Mutating a nanobody against PilT

Our target is the twitching motility protein PilT from Acidianus, possibly a single domain of it: MECKCLDTDMLIDFLRGKKEAVNYIEKNKGFSLKTTVVNLFELYYGSFLRGKGKEEVDALKDALDILEFRYPEEAGKEFAELSKNGEIIDVRDLLIGVIARENGCTIVTGNAKHFSRINGLKVENYKEIR

Our starting nanobody, numbered sequentially along the chain: QVQLQESGGGLVQAGGSLRLSCTYSGQTSDILAMGWFRQAPGKERETVATIYPYLGTTQYADAVKGRFTISRDNAKDTVYLEMNSLKPEDTAVYYCASRDIDSDGYEYNNWGQGTQVTVSS

Predicted complex (target, then binder):
């Protein structure tokens, strides 16, 4: 089963009921839908900052397969290569992208430009699906 | 706009069971989430159980886990709350609510009128 790894912005849009995100999930219900522990961290951080929405994040945690961070060497290599090429990436995006790649997943995000810099990572923008 | 109508409330003895129903109509393809909420006298309204149709998952308040089950029957346009092992503390007005796609927030924006559940000891 082909794997889709849902990025934080996609998941936030889904929880807020944005049509692009909801439509993406409906059209891709035959795929294995995943996210990472880093994405889950970002979602919980946002919920505690707002003082609400934790139950919605719990719903996502229960519905999605949560990928663990098990790739420190691979992530270190990728980060060093980008740094040597003068390319700046947020470390959280780097970790998310490497986790997705090492699990053979396409990363699903509205911020595709950042993830496209990660070697061998398939990227899909849910906002570009009609 | 989604319209919601609860039914199935009543008086029941502690340890008993009750099934609440919530029929929904209108723009029902726009439903992102549905839930059951309750408000006891002198208390704020609280979440009991929620269901996310697009995720196929449910969430429950700690106080009702293992005793209550939320479910949805699309053929009947109905959400149920099966309440088992009822306690006097479960006495409240129970409300059904829904959130629409494109509601731009986490707030439930459609509410039923409520149904009274009274659990006697």

The structures here are computed, and every effect we discuss is a model's prediction about the interface, not a measurement.

The first trial is L32F + G105E. The binder's Leu32, in CDR1, rests on the target's Phe14, while Gly105, in CDR3, grazes Leu15 and Arg16. Predicted binding improves, and we keep both mutations. Phe32 reaches Phe14, Leu15, Gly17 and Val22, and Glu105 forms a salt bridge with Lys52. The ring plausibly fills a hydrophobic patch, but this trial cannot separate the two contributions.

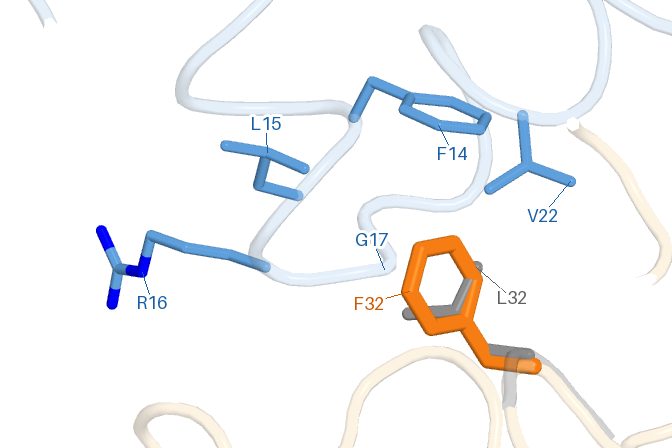
L32F beside target Phe14, Leu15, Gly17 and Val22, with the old side chain gray, the new one orange and target residues blue. Each close-up shows one of several predicted models, with close polar atoms joined by dashes; some don't hold up in repeat predictions, and the text doesn't count them.

Next comes I101H + S103W, in CDR3. Ile101 lies against the target's Lys19, and Ser103 brushes Arg16. Versus the best design so far, the variant is predicted to bind far worse. It has no reliable placement, so we can only suspect bulk or polarity.

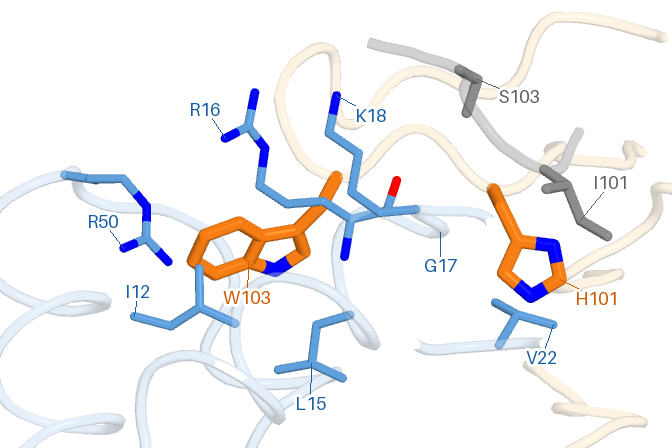
I101H + S103W overlaid on the earlier pose, near target Arg16, Gly17 and Val22.

Now consider D102E. The binder's Asp102 pairs backbone to backbone with the target's Gly17, touches Lys19 and hydrogen-bonds to its backbone. Predicted binding parallels the best design so far, so Asp stays. Glutamate preserves those contacts and adds Lys18, suggesting that either acid suits this basic stretch.

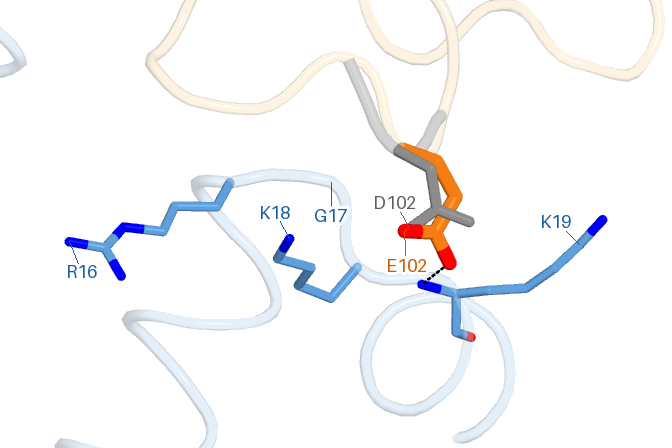
D102E with target Gly17, Lys18 and Lys19.

In Y52I + R99S, we replace CDR2's Tyr52, which leans on the target's Glu56 and Ala59, and CDR3's Arg99, which hydrogen-bonds to the Leu15 backbone. Modelled binding deteriorates sharply, with no trustworthy pose. Losing either the ring or the long hydrogen-bond donor could explain it.

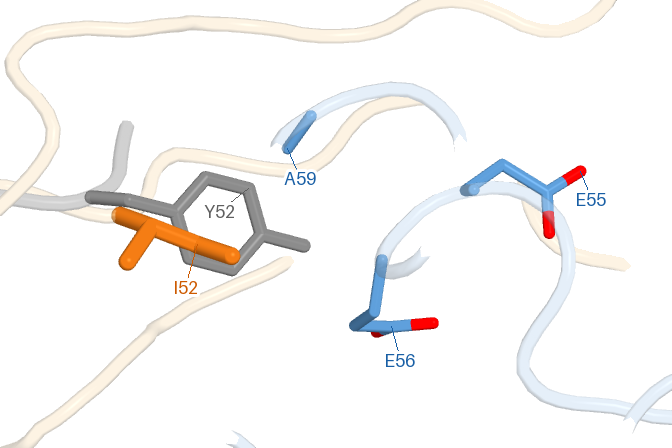
Y52I beside target Glu55, Glu56 and Ala59.

F32E takes us back to the binder's ring on target Phe14, Leu15, Gly17 and Val22. Against the best design so far, this is expected to bind far worse. The model cannot settle on a complex, probably because burying a charge in a nonpolar patch is costly.

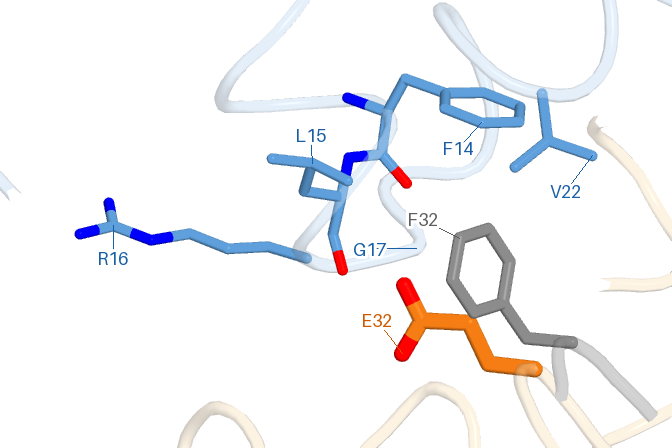
F32E among target Phe14, Leu15, Gly17 and Val22.

F32H puts a different ring against those same target residues. Its predicted binding falls far below the best design so far, again without a dependable pose. Histidine is smaller and more polar, so the patch seems to need hydrophobic surface as well as a flat shape.

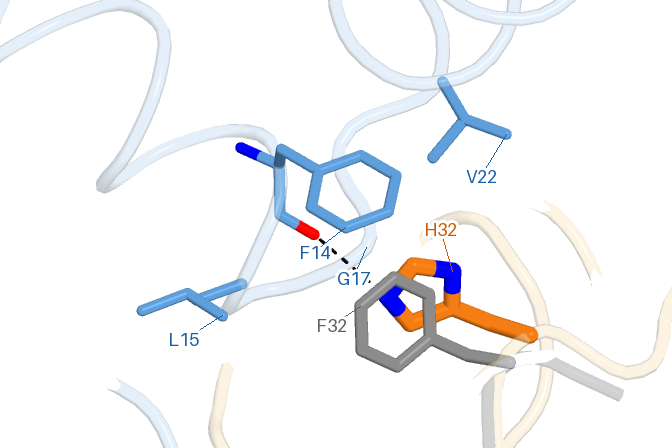
F32H among target Phe14, Leu15, Gly17 and Val22.

We turn to CDR2 with L55A + T58V. Leu55 nestles against the target's Phe14, Ala59, Leu60 and Ala63, whereas Thr58 makes no lasting contact. Computed binding deteriorates greatly, and the placement is uncertain. A cavity left by alanine is a plausible cause, though Val58 could also disturb the nanobody.

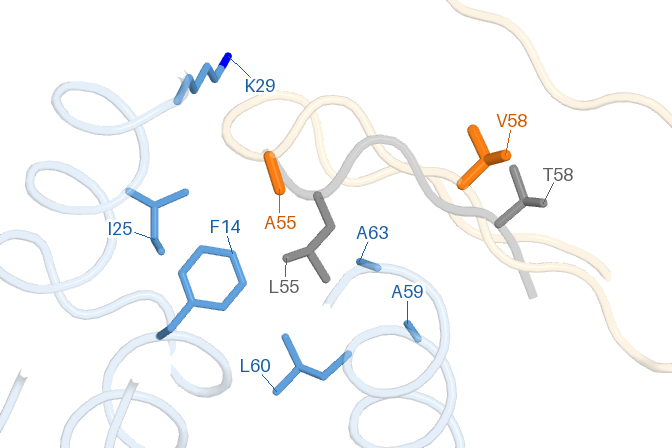
L55A + T58V with target Phe14, Ala59, Leu60 and Ala63.

The next trial is T57S + R99H + D102Y. The binder's Thr57 touches target Asp62 and Ala63, Arg99 bonds to the Leu15 backbone, and Asp102 holds Gly17 and Lys19. Versus the best design so far, we predict far weaker binding. No credible pose emerges, and we cannot single out one mutation.

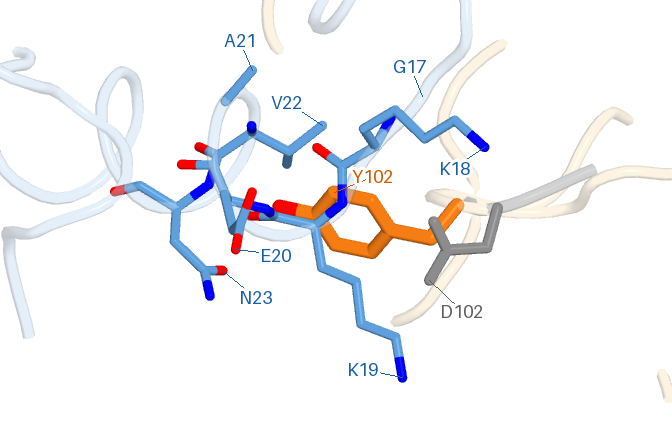
D102Y overlaid on the earlier pose, near target Gly17, Lys18 and Lys19.

E105G restores the original glycine, removing the binder's salt bridge to the target's Lys52. Predicted binding matches the best design so far, and Glu stays. Gly105 only skims Arg16, so the bridge appears dispensable. Because this variant is the starting design with just L32F, we can now credit the first gain mainly to Phe32.

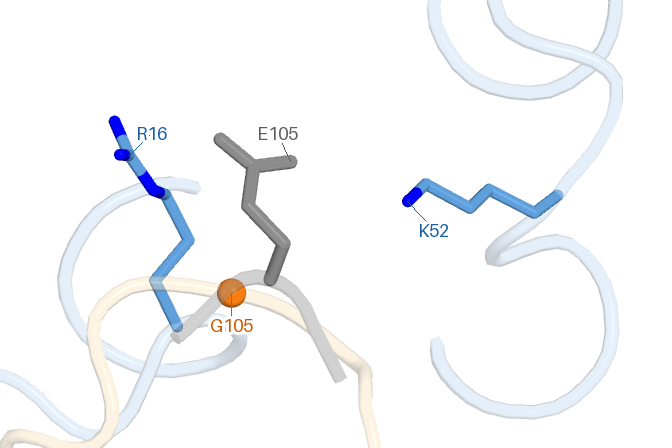
E105G with target Arg16 and Lys52.

With D102L, a hydrocarbon replaces the binder's acid beside target Gly17 and Lys19. Modelled binding deteriorates severely, leaving no convincing pose. Leucine resembles aspartate in shape and glutamate was tolerated, so the missing carboxylate is the likely cause.

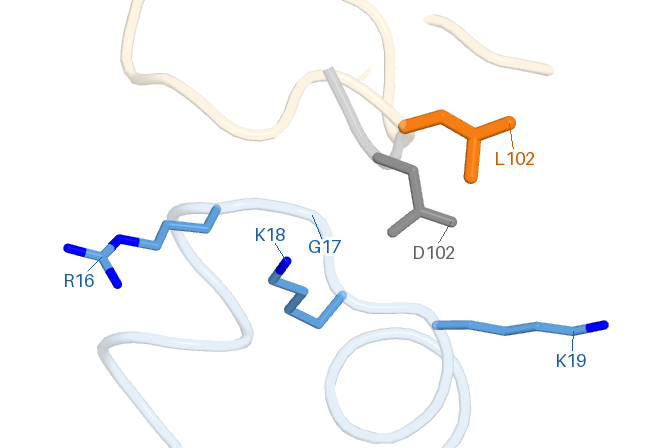
D102L with target Gly17, Lys18 and Lys19.

Now take D102E + S103N + E105D. The binder's Asp102 holds target Gly17 and Lys19, Ser103 grazes Arg16, and Glu105 pairs with Lys52. Versus the best design so far, the combination is predicted to bind better, and we carry it all forward. Glu102 adds Lys18, Asn103 still only grazes Arg16, and Asp105 hardly reaches Lys52. D102E alone was neutral, and these contacts do not explain the gain.

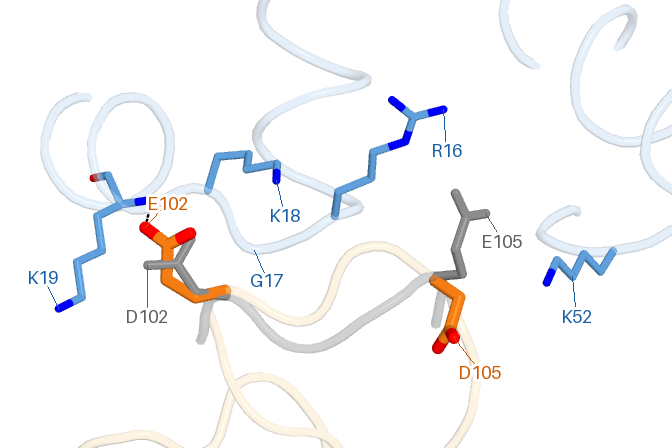
D102E + E105D with target Arg16, Lys18, Lys19 and Lys52.

I101L moves a branch in the binder side chain that lies on the target's Lys19. Its predicted binding far outperforms the best design so far, so we keep it. Leu101 now sits on Gly17 and Val22, while the binder's Glu102 and Asn103 gain backbone hydrogen bonds with Arg16. Its Glu107 loses a salt bridge to Lys52. Leucine's shape seems to let CDR3 settle more closely along the target loop.

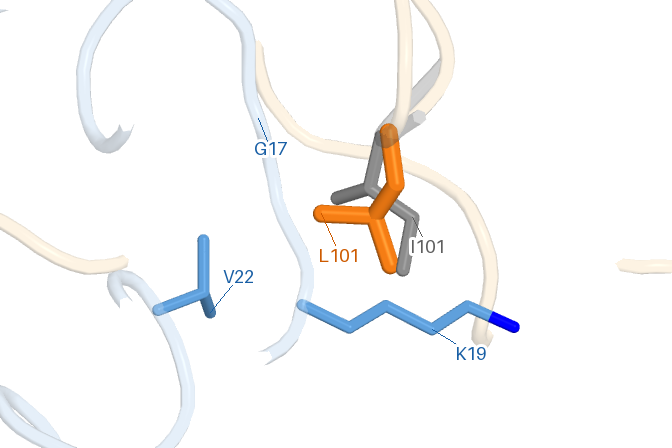
I101L with target Gly17, Lys19 and Val22.

E102L revisits a binder residue that now bonds to the backbones of target Arg16, Gly17 and Lys19 and forms a salt bridge with Lys18. Computed binding deteriorates steeply. Leucine retains the backbone pairing and the packing against both lysines, but loses the salt bridge and the Lys19 hydrogen bond. Again, the acid appears to matter.

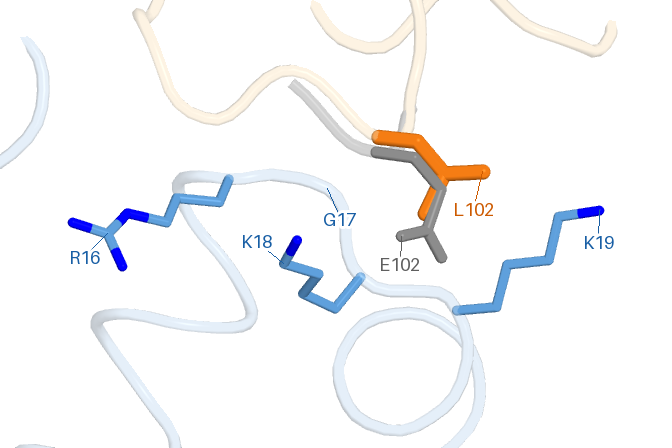
E102L with target Arg16, Gly17, Lys18 and Lys19.

Q59N shortens a CDR2 residue that lies along target Glu55, Asp58 and Ala59 and hydrogen-bonds to Asp62. Versus the best design so far, it is expected to bind worse. Asn59 manages only a bond to the Glu55 backbone, and the binder's Thr50 loses its hold on Glu55. The amide probably needs glutamine's reach.

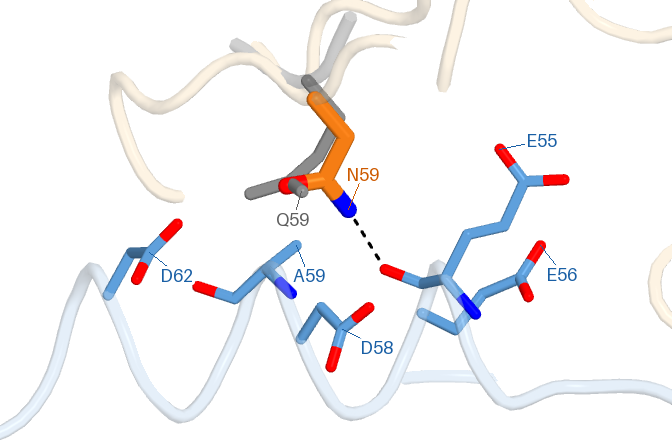
Q59N with target Glu55, Asp58, Ala59 and Asp62.

In Y52H + L101W, the binder's Tyr52 starts on target Ala59, and Leu101 on Gly17 and Val22. Predicted binding greatly underperforms the best design so far, with no well-defined complex. Tryptophan may crowd the loop, or histidine may cover the helix poorly; we cannot tell which.

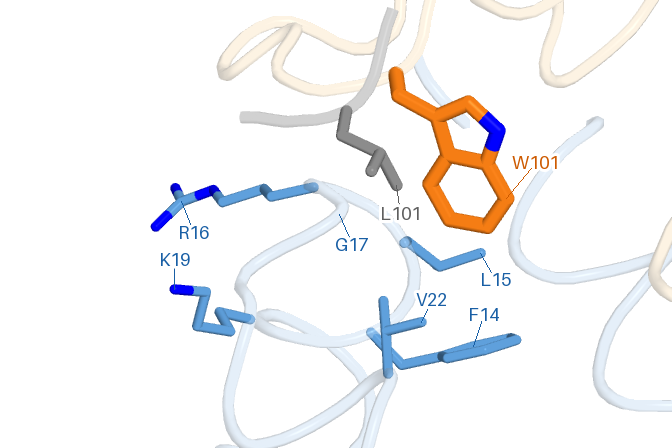
L101W with target Gly17, Lys19 and Val22.

T57M lengthens the binder residue resting on target Asp62 and Ala63. Modelled binding deteriorates. Methionine reaches Phe14, Ala59, Leu60 and Ala63, but the binder's Thr50 lets go of Glu55, and its Tyr52 of Ala59. It may be intruding where Leu55 already sits, shifting CDR2.

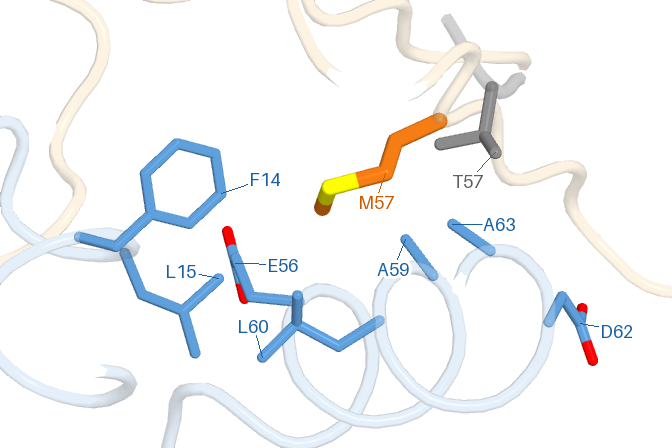
T57M with target Phe14, Ala59, Leu60 and Ala63.

L101S puts a small polar residue where the binder's leucine covers target Gly17 and Val22. Versus the best design so far, it is predicted to bind worse. Serine keeps Gly17 but misses Val22, as isoleucine did, suggesting that reaching this valine is part of leucine's advantage.

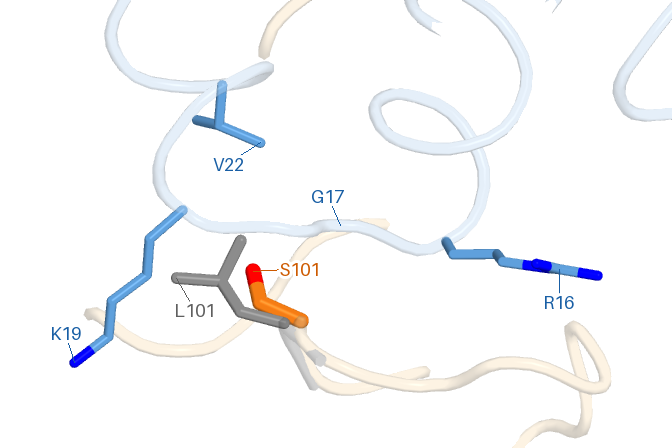
L101S with target Gly17 and Val22.

Our overall best is therefore the design that emerged from I101L, carrying L32F + I101L + D102E + S103N + G105D relative to the start: QVQLQESGGGLVQAGGSLRLSCTYSGQTSDIFAMGWFRQAPGKERETVATIYPYLGTTQYADAVKGRFTISRDNAKDTVYLEMNSLKPEDTAVYYCASRDLENDDYEYNNWGQGTQVTVSS

It is predicted to bind far better than the starting nanobody, with a confidently modelled interface.

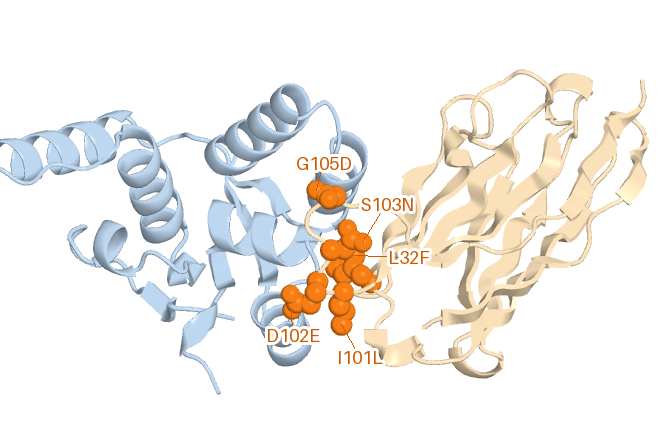
The final complex, with the target pale blue, the binder pale orange and the mutated side chains as orange spheres.

So what does this target want? On its patch around Phe14, Leu15 and Val22, the predictions favor well-fitted hydrophobic side chains: phenylalanine at binder position 32 and leucine at 101. Along its loop near Lys18 and Lys19, they favor backbone pairing and an acid at binder position 102. Against its helix from Glu55 to Ala63, they favor the binder's compact Thr57 and the long amide of Gln59. The binder's Tyr52, Leu55 and Arg99 also look worth keeping, although each was changed only alongside other mutations.

The predictions argue against charged or polar residues at binder position 32, serine at 101, leucine at 102, methionine at 57 and a shorter amide at 59. They also caution us against judging by contacts alone, since a salt bridge to the target's Lys52 can be spared and extra packing can cost a neighbor its grip.